# Tuning a minibinder against an anti-sigma factor antagonist

The target is an anti-sigma factor antagonist from Actinopolymorpha.

Target sequence: MSTNETKANAVHNTGGADPQIRINASHTGAGALVASVTGDLDQATSQQLSQQLNHLLDERPAMVVLSLEDVPFLDSGGLDVLVNVQRRAHAEQVPVRICAPRRGPTKILQLTGLDVAFDIYPTVGDALAGTANAGSPFA

Starting binder: MSFEELHKLFFELLEEAMREDNEEIEKRLREIRKEIKSFLRQMPDAEEAKEEFKKAKPAPRLGKATAEAMLDRTLKEVRR

All structures and binding changes here come from a computational model judging predicted interfaces, not from measurement.

## The binder loop and its flanking helices

The first candidate makes the binder swaps Lys34Arg/Arg61Gly/Arg73Gln. Lys34 has no steady partner, the Arg61 backbone hydrogen-bonds to target Ser76, and Arg73 rests on target Val116. The candidate outperforms the start in silico and becomes the baseline. Gln73 keeps its partner, Gly61 only grazes its own, and Arg34 stays free, so the contacts do not explain the gain.

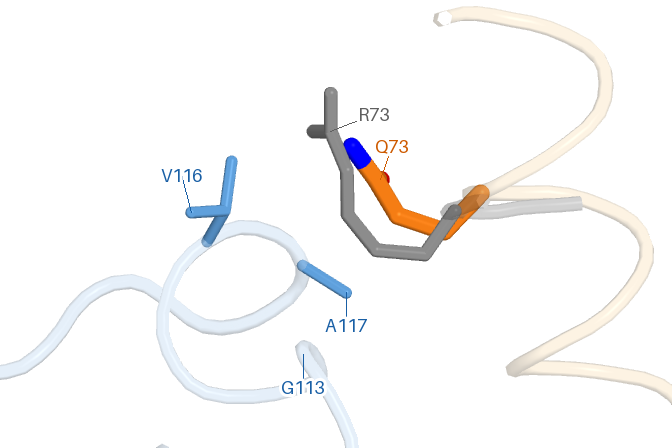
Arg73Gln beside target Gly113, Val116 and Ala117, with the old side chain gray, the new one orange and target residues blue. These views use one predicted model apiece and draw its polar contacts as dashes; the text counts only contacts that most of the models share.

Next is Glu15Gln/Glu26Leu/Gly63Tyr. Glu15 brushes target Ser76, Glu26 salt-bridges target Lys107 and lies against Leu111, and the Gly63 backbone bonds to target Asp80. This is a poorer predicted binder. Leu26 retains only Leu111, and Tyr63 trades the backbone bond for packing against Ser76. Either lost polar link may matter.

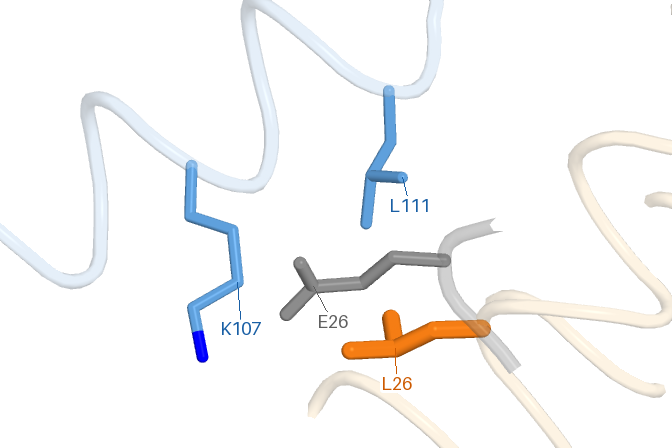
Glu26Leu beside target Lys107 and Leu111.

Glu15Lys/Glu26Leu/Ala65Ser changes the same glutamates, plus a helix 4 alanine touching target Val83. The model finds it much less likely to bind. Ser65 adds hydrogen bonds to target Asp80 and Asn84, while Lys15 has no steady contact. Leu26 cannot pair with the charge of target Lys107, which probably contributes.

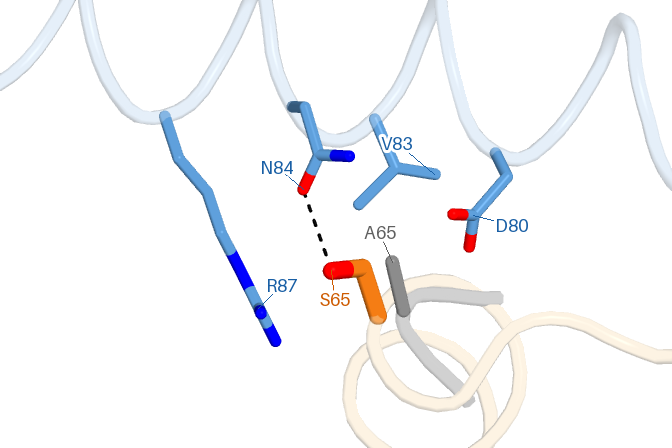
Ala65Ser among target Asp80, Val83, Asn84 and Arg87.

In Arg33Tyr/Leu62Phe/Met70Gln, the old Arg33 and Leu62 only skim the target, while Met70 sits against target Thr112 and Leu114. The set is computed to be unfavorable. Despite new contacts elsewhere, all three replacements touch only lightly. Polar glutamine likely suits methionine's largely nonpolar patch poorly.

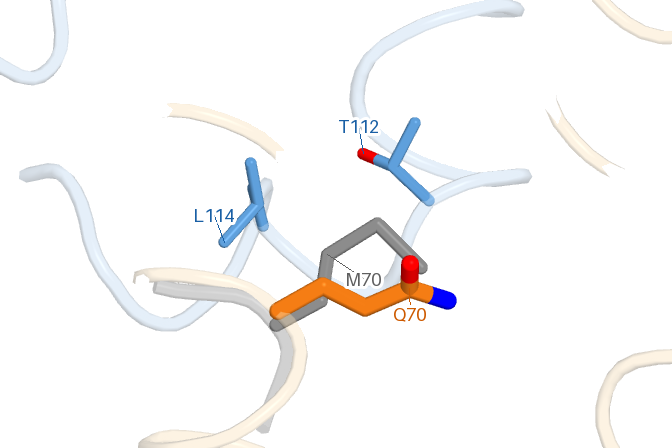
Met70Gln beside target Thr112 and Leu114.

Phe10Tyr/Leu62Phe/Arg80Gln follows. Phe10 grazes target Leu111, Leu62 grazes target Ser76, and the binder's terminal Arg80 has no steady partner. The swaps are predicted to stabilize the complex and enter the baseline. Tyr10 hydrogen-bonds to the Leu111 backbone, Phe62 settles against Ser76, and Gln80 stays free. The added hydroxyl and the broader ring may both help by firming up marginal contacts.

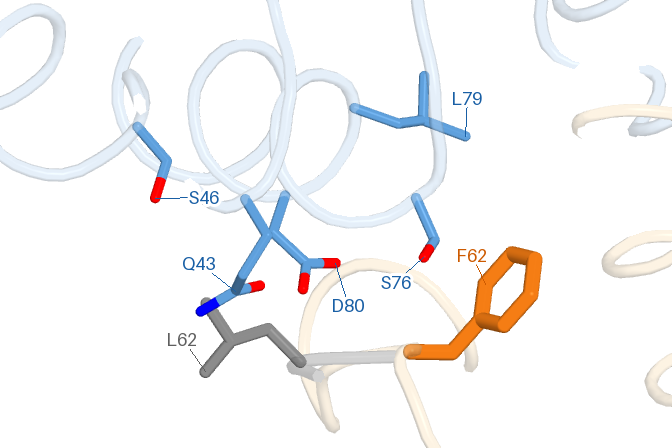
Leu62Phe with target Gln43, Ser76, Leu79 and Asp80.

## The helical face and the approach to helix 4

Arg33Ser/Ala65Tyr replaces an arginine skimming target Leu111 through Gly113 and an alanine now against target Arg87. It underperforms in silico. Ser33 loses touch and Tyr65 still meets Arg87, but binder Glu68 loses its salt bridge there and binder Leu29 leaves Leu111. The large ring may disturb the neighboring charge pair.

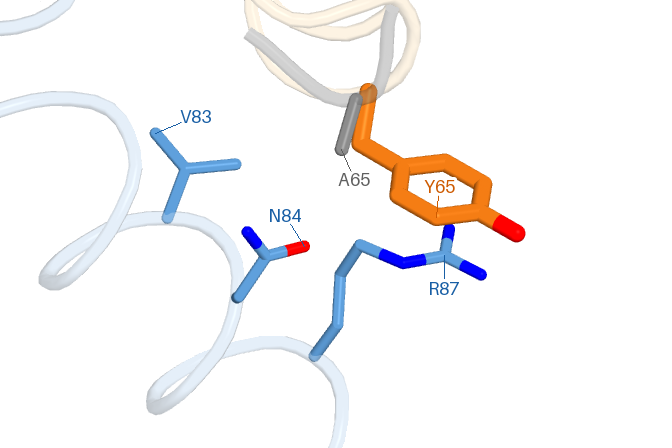
Ala65Tyr near target Val83, Asn84 and Arg87.

Leu14Arg/Phe62Tyr alters a leucine lying on target Leu111 and Thr112 and the ring on target Ser76. The result is a far poorer predicted binder. Arg14 instead reaches Ser76 and salt-bridges target Asp80, while Tyr62 has no steady contact. A new charge pair apparently cannot replace the lost packing.

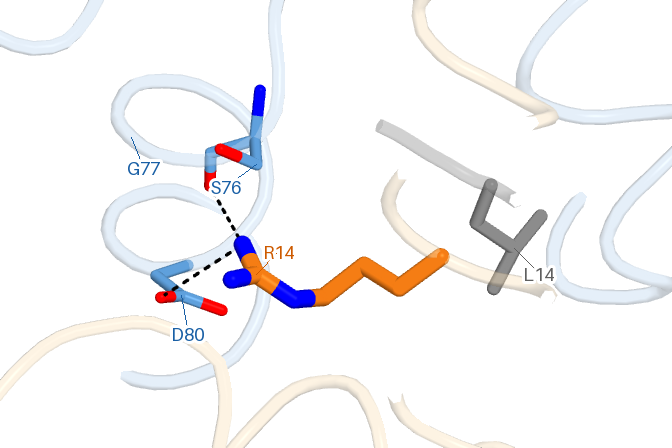
Leu14Arg near target Ser76, Gly77 and Asp80, with the old binder overlaid on the new pose.

Glu26Asp/Gly63Lys/Ala69Trp involves the salt bridge to target Lys107, the backbone bond to target Asp80 and a small contact with target Val83, respectively. Predicted binding is about unchanged, and the baseline stays. Asp26 and Lys63 preserve those polar links. Trp69 spreads across target Val83, Gln86, Arg87, Leu114, Ala117 and Phe118, but losses elsewhere, including binder Glu68's salt bridge, may offset the extra surface.

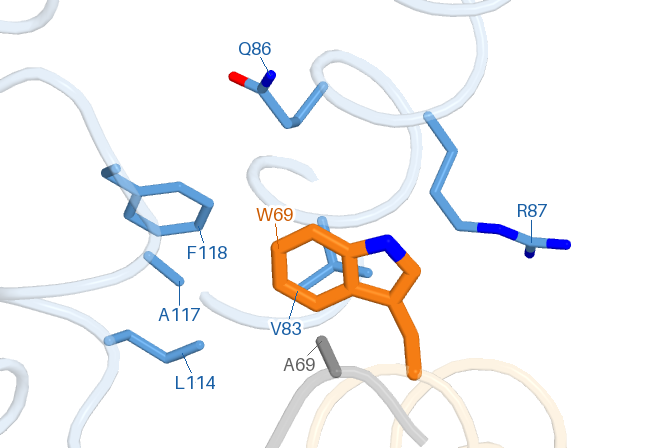
Ala69Trp among target Val83, Gln86, Arg87, Leu114, Ala117 and Phe118.

Phe53Arg/Ala59Pro changes helix 3 and the following loop, where neither residue steadily touches the target. It is computed to be favorable and becomes the baseline. The new residues also stay clear, but backbone hydrogen bonds rearrange: binder Gly63 now engages target Ser76, and binder Lys64 and Ala65 engage target Asp80. Proline may stiffen the loop in a useful shape, though neither swap is tested alone.

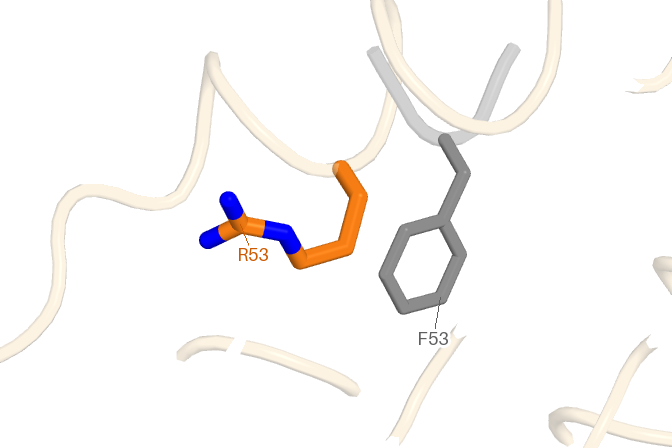
Phe53Arg, with no target residue near enough to draw.

## Around target Leu111 and Val83

Tyr10Trp/Gly61Asn/Met70Leu replaces the tyrosine bonded to target Leu111, a glycine brushing target Gln43 and Ser76, and the methionine on target Thr112 and Leu114. It is predicted to destabilize the complex strongly. Asn61 and Leu70 keep similar contacts, whereas Trp10 only grazes Thr112. The missing hydroxyl bond is a plausible cause.

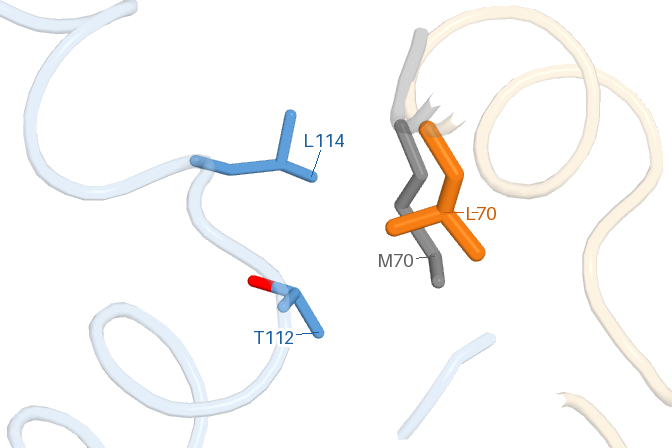
Met70Leu beside target Thr112 and Leu114.

Tyr10Phe/Ala65Gly changes that tyrosine again, along with the alanine now on target Asp80 and Val83. By the model, binding is less likely. Both new residues touch only lightly, and their hydrogen bonds disappear. Phenylalanine lacks the hydroxyl, and flexible glycine may loosen the start of helix 4.

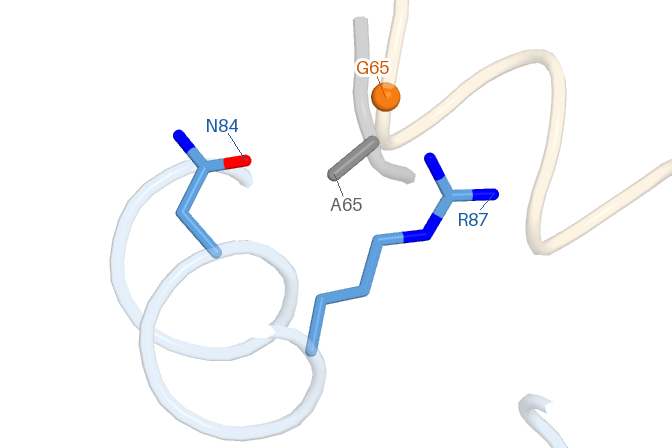
Ala65Gly near target Asn84 and Arg87, with the old binder overlaid on the new pose.

Tyr10Phe/Leu29Tyr/Arg30Phe centers on target Leu111, which Tyr10 hydrogen-bonds, Leu29 presses against and Arg30 brushes. This candidate underperforms in silico. Tyr29 takes over the backbone bond and Phe30 adds packing, but Phe10 disengages and binder Leu14 and Glu26 lose packing contacts. Supplying the bond from helix 2 seems to compromise the surrounding fit.

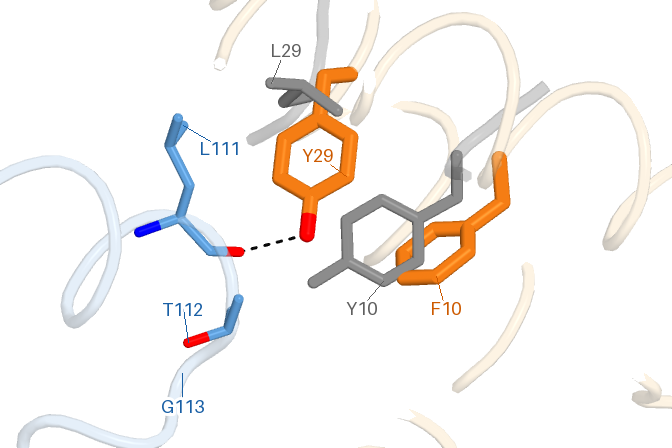
Leu29Tyr and Tyr10Phe around target Leu111, Thr112 and Gly113.

With Asp21Asn/Ala65Leu/Ala69Leu, the outgoing residues are an aspartate salt-bridging target Arg103 and Lys107 and two alanines on target Val83. The set is computed to be highly unfavorable. Asn21 keeps only a hydrogen bond to Lys107. The leucines reach more surface, but binder positions 64 and 65 lose their backbone bonds to target Asp80. Lost charge and crowding could both contribute.

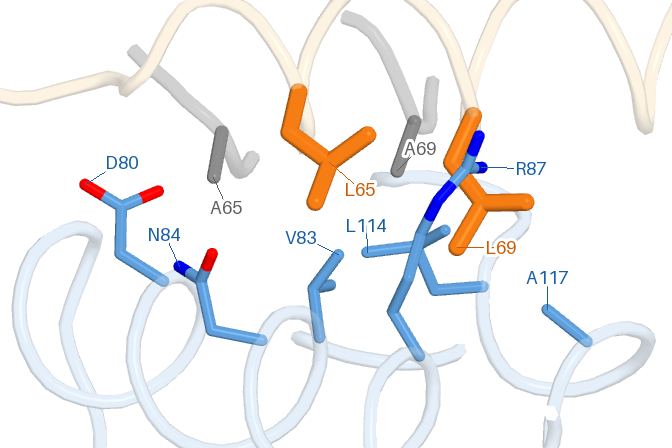
Ala65Leu and Ala69Leu with target Asp80, Val83, Arg87, Leu114 and Ala117.

## The charged rim and the Ser76 region

Glu26Phe/Phe62Tyr/Asp72Pro changes the partner of target Lys107, the ring on target Ser76 and an aspartate grazing target Arg87. The model rates it far less likely to bind. No reliable bound arrangement emerges, so new contacts cannot be read. Proline may disrupt helix 4, and phenylalanine cannot form a salt bridge.

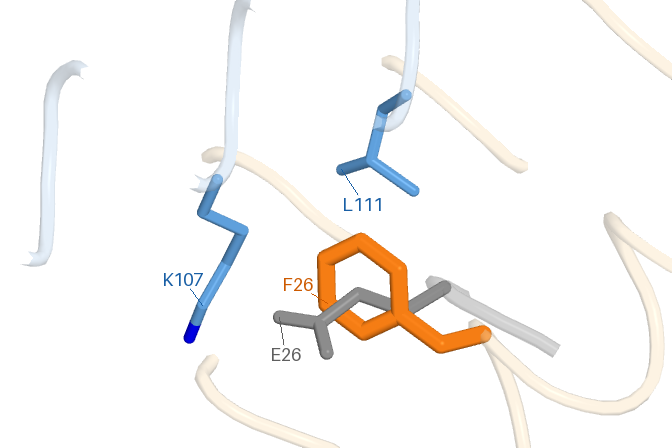
Glu26Phe near target Lys107 and Leu111, with the variant overlaid on the baseline pose.

Met18Pro/Gly63Ser/Glu68Arg comes next. Met18 nestles against target Asp75, Ser76 and Ile108, Gly63 bonds to that serine, and Glu68 pairs with target Arg87. The candidate underperforms badly in silico, and its placement is uncertain. Proline could break helix 1, and Arg68 could repel Arg87.

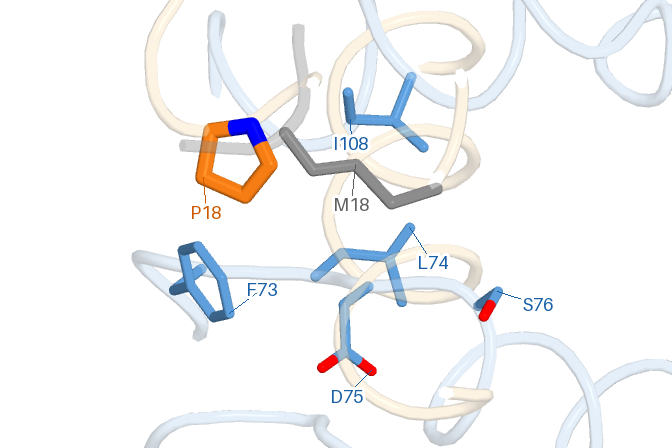
Met18Pro near target Phe73, Asp75, Ser76 and Ile108, with the variant overlaid on the baseline pose.

Leu29Tyr/Gly63Leu replaces the leucine on target Leu111 and the glycine bonded to target Ser76. It is a much poorer predicted binder. Tyr29 bonds to the Leu111 backbone while binder Tyr10 lets go, suggesting competition. Leu63 lies against target Asp80, which loses its bond to the binder's Lys64 backbone.

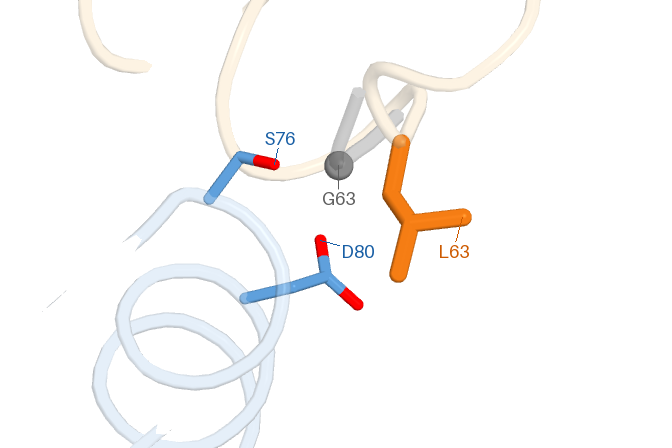
Gly63Leu beside target Ser76 and Asp80.

Met1Pro/Phe62Leu alters the binder's free first residue and the ring on target Ser76. The pair is computed to be strongly unfavorable. Leu62 still meets Ser76, but binder Gly63 and Lys64 lose their backbone bonds. Since Pro1 has no steady contact, the likelier explanation is that phenylalanine helps position the loop.

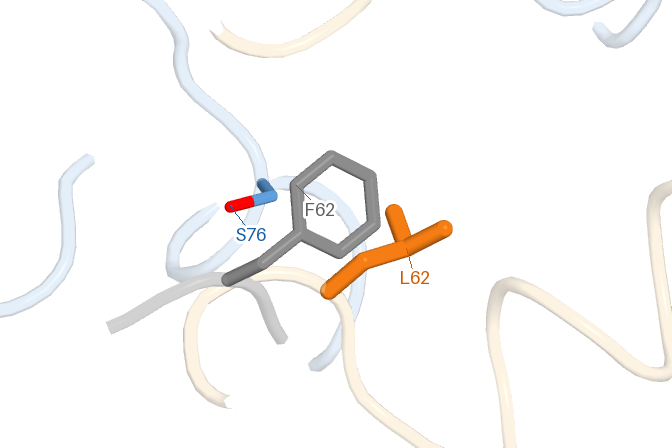
Phe62Leu beside target Ser76.

In Glu26Thr/Gln73Ser, the old glutamate pairs with target Lys107 and the glutamine rests on target Val116. The candidate performs about the same in silico and is not carried forward. Thr26 hydrogen-bonds to Lys107, binder Glu23 supplies a salt bridge to it, and Ser73 bonds to the backbone of target Gly113. These substitutes may balance the lost contacts.

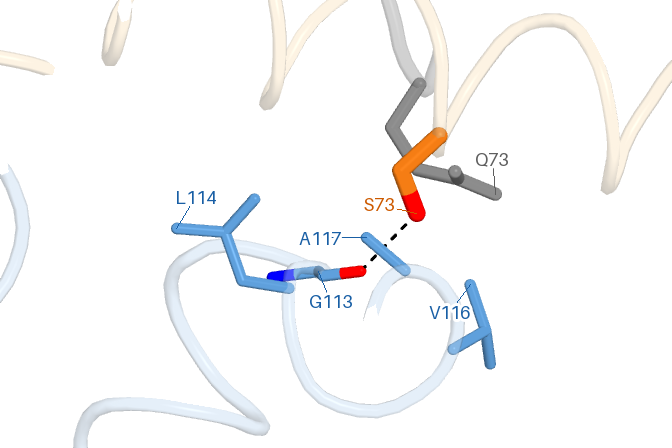
Gln73Ser near target Gly113, Leu114, Val116 and Ala117.

Phe62Glu/Lys64Tyr replaces the ring on target Ser76 and the lysine whose backbone bonds to target Asp80. The swaps are predicted to destabilize the complex greatly. Glu62 shifts to target Gln43, Tyr64 only skims Asp80, and binder Thr66 stops packing against Ser76. The junction of loop and helix probably sits less snugly.

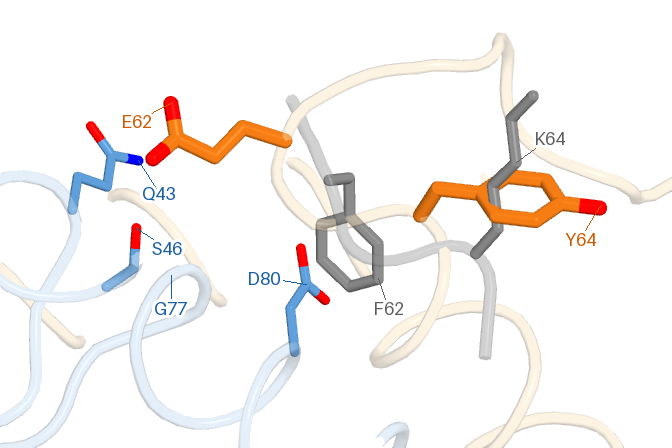
Phe62Glu and Lys64Tyr near target Gln43, Ser46, Gly77 and Asp80, with the old binder overlaid on the new pose.

## The whole interface

The best design carries Phe10Tyr/Lys34Arg/Phe53Arg/Ala59Pro/Arg61Gly/Leu62Phe/Arg73Gln/Arg80Gln. It is a far better predicted binder than the start, with a confidently modelled interface.

Final binder: MSFEELHKLYFELLEEAMREDNEEIEKRLREIRREIKSFLRQMPDAEEAKEERKKAKPPPGFGKATAEAMLDQTLKEVRQ

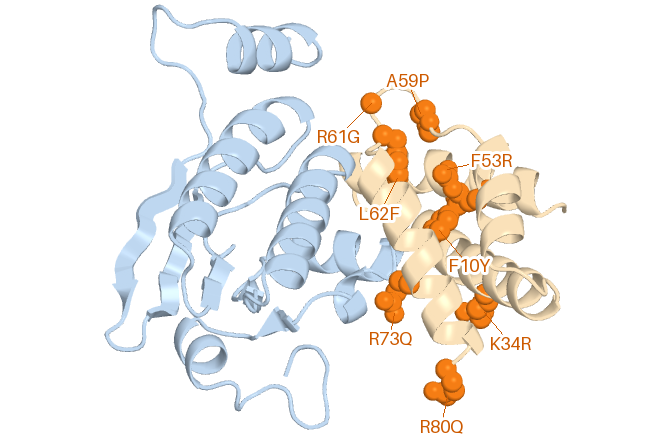
The final complex, with the target pale blue, the binder pale orange and side chains changed from the start as orange spheres.

The predictions favor a nonpolar center, with binder Leu14, Met18, Leu29 and Met70 covering target Ile108, Leu111, Thr112 and Leu114, and binder Tyr10 hydrogen-bonding to the Leu111 backbone. At the rim, they favor acidic binder residues at 21, 26 and 68, facing target Arg103, Lys107 and Arg87. Aspartate or threonine at 26 appears tolerable while a polar link to Lys107 survives.

Near target Ser76 and Asp80, the preferred binder has phenylalanine at 62, alanine at 65 and backbone hydrogen bonds from residues 63 through 66, possibly shaped by residues outside the interface. Candidates with charge at 14 or 62, a nonpolar residue at 26, tyrosine at 29 or proline inside a contacting helix are all computed to be unfavorable, and added contact area alone promises no gain. Because every candidate combines swaps, these preferences for individual positions remain inferences.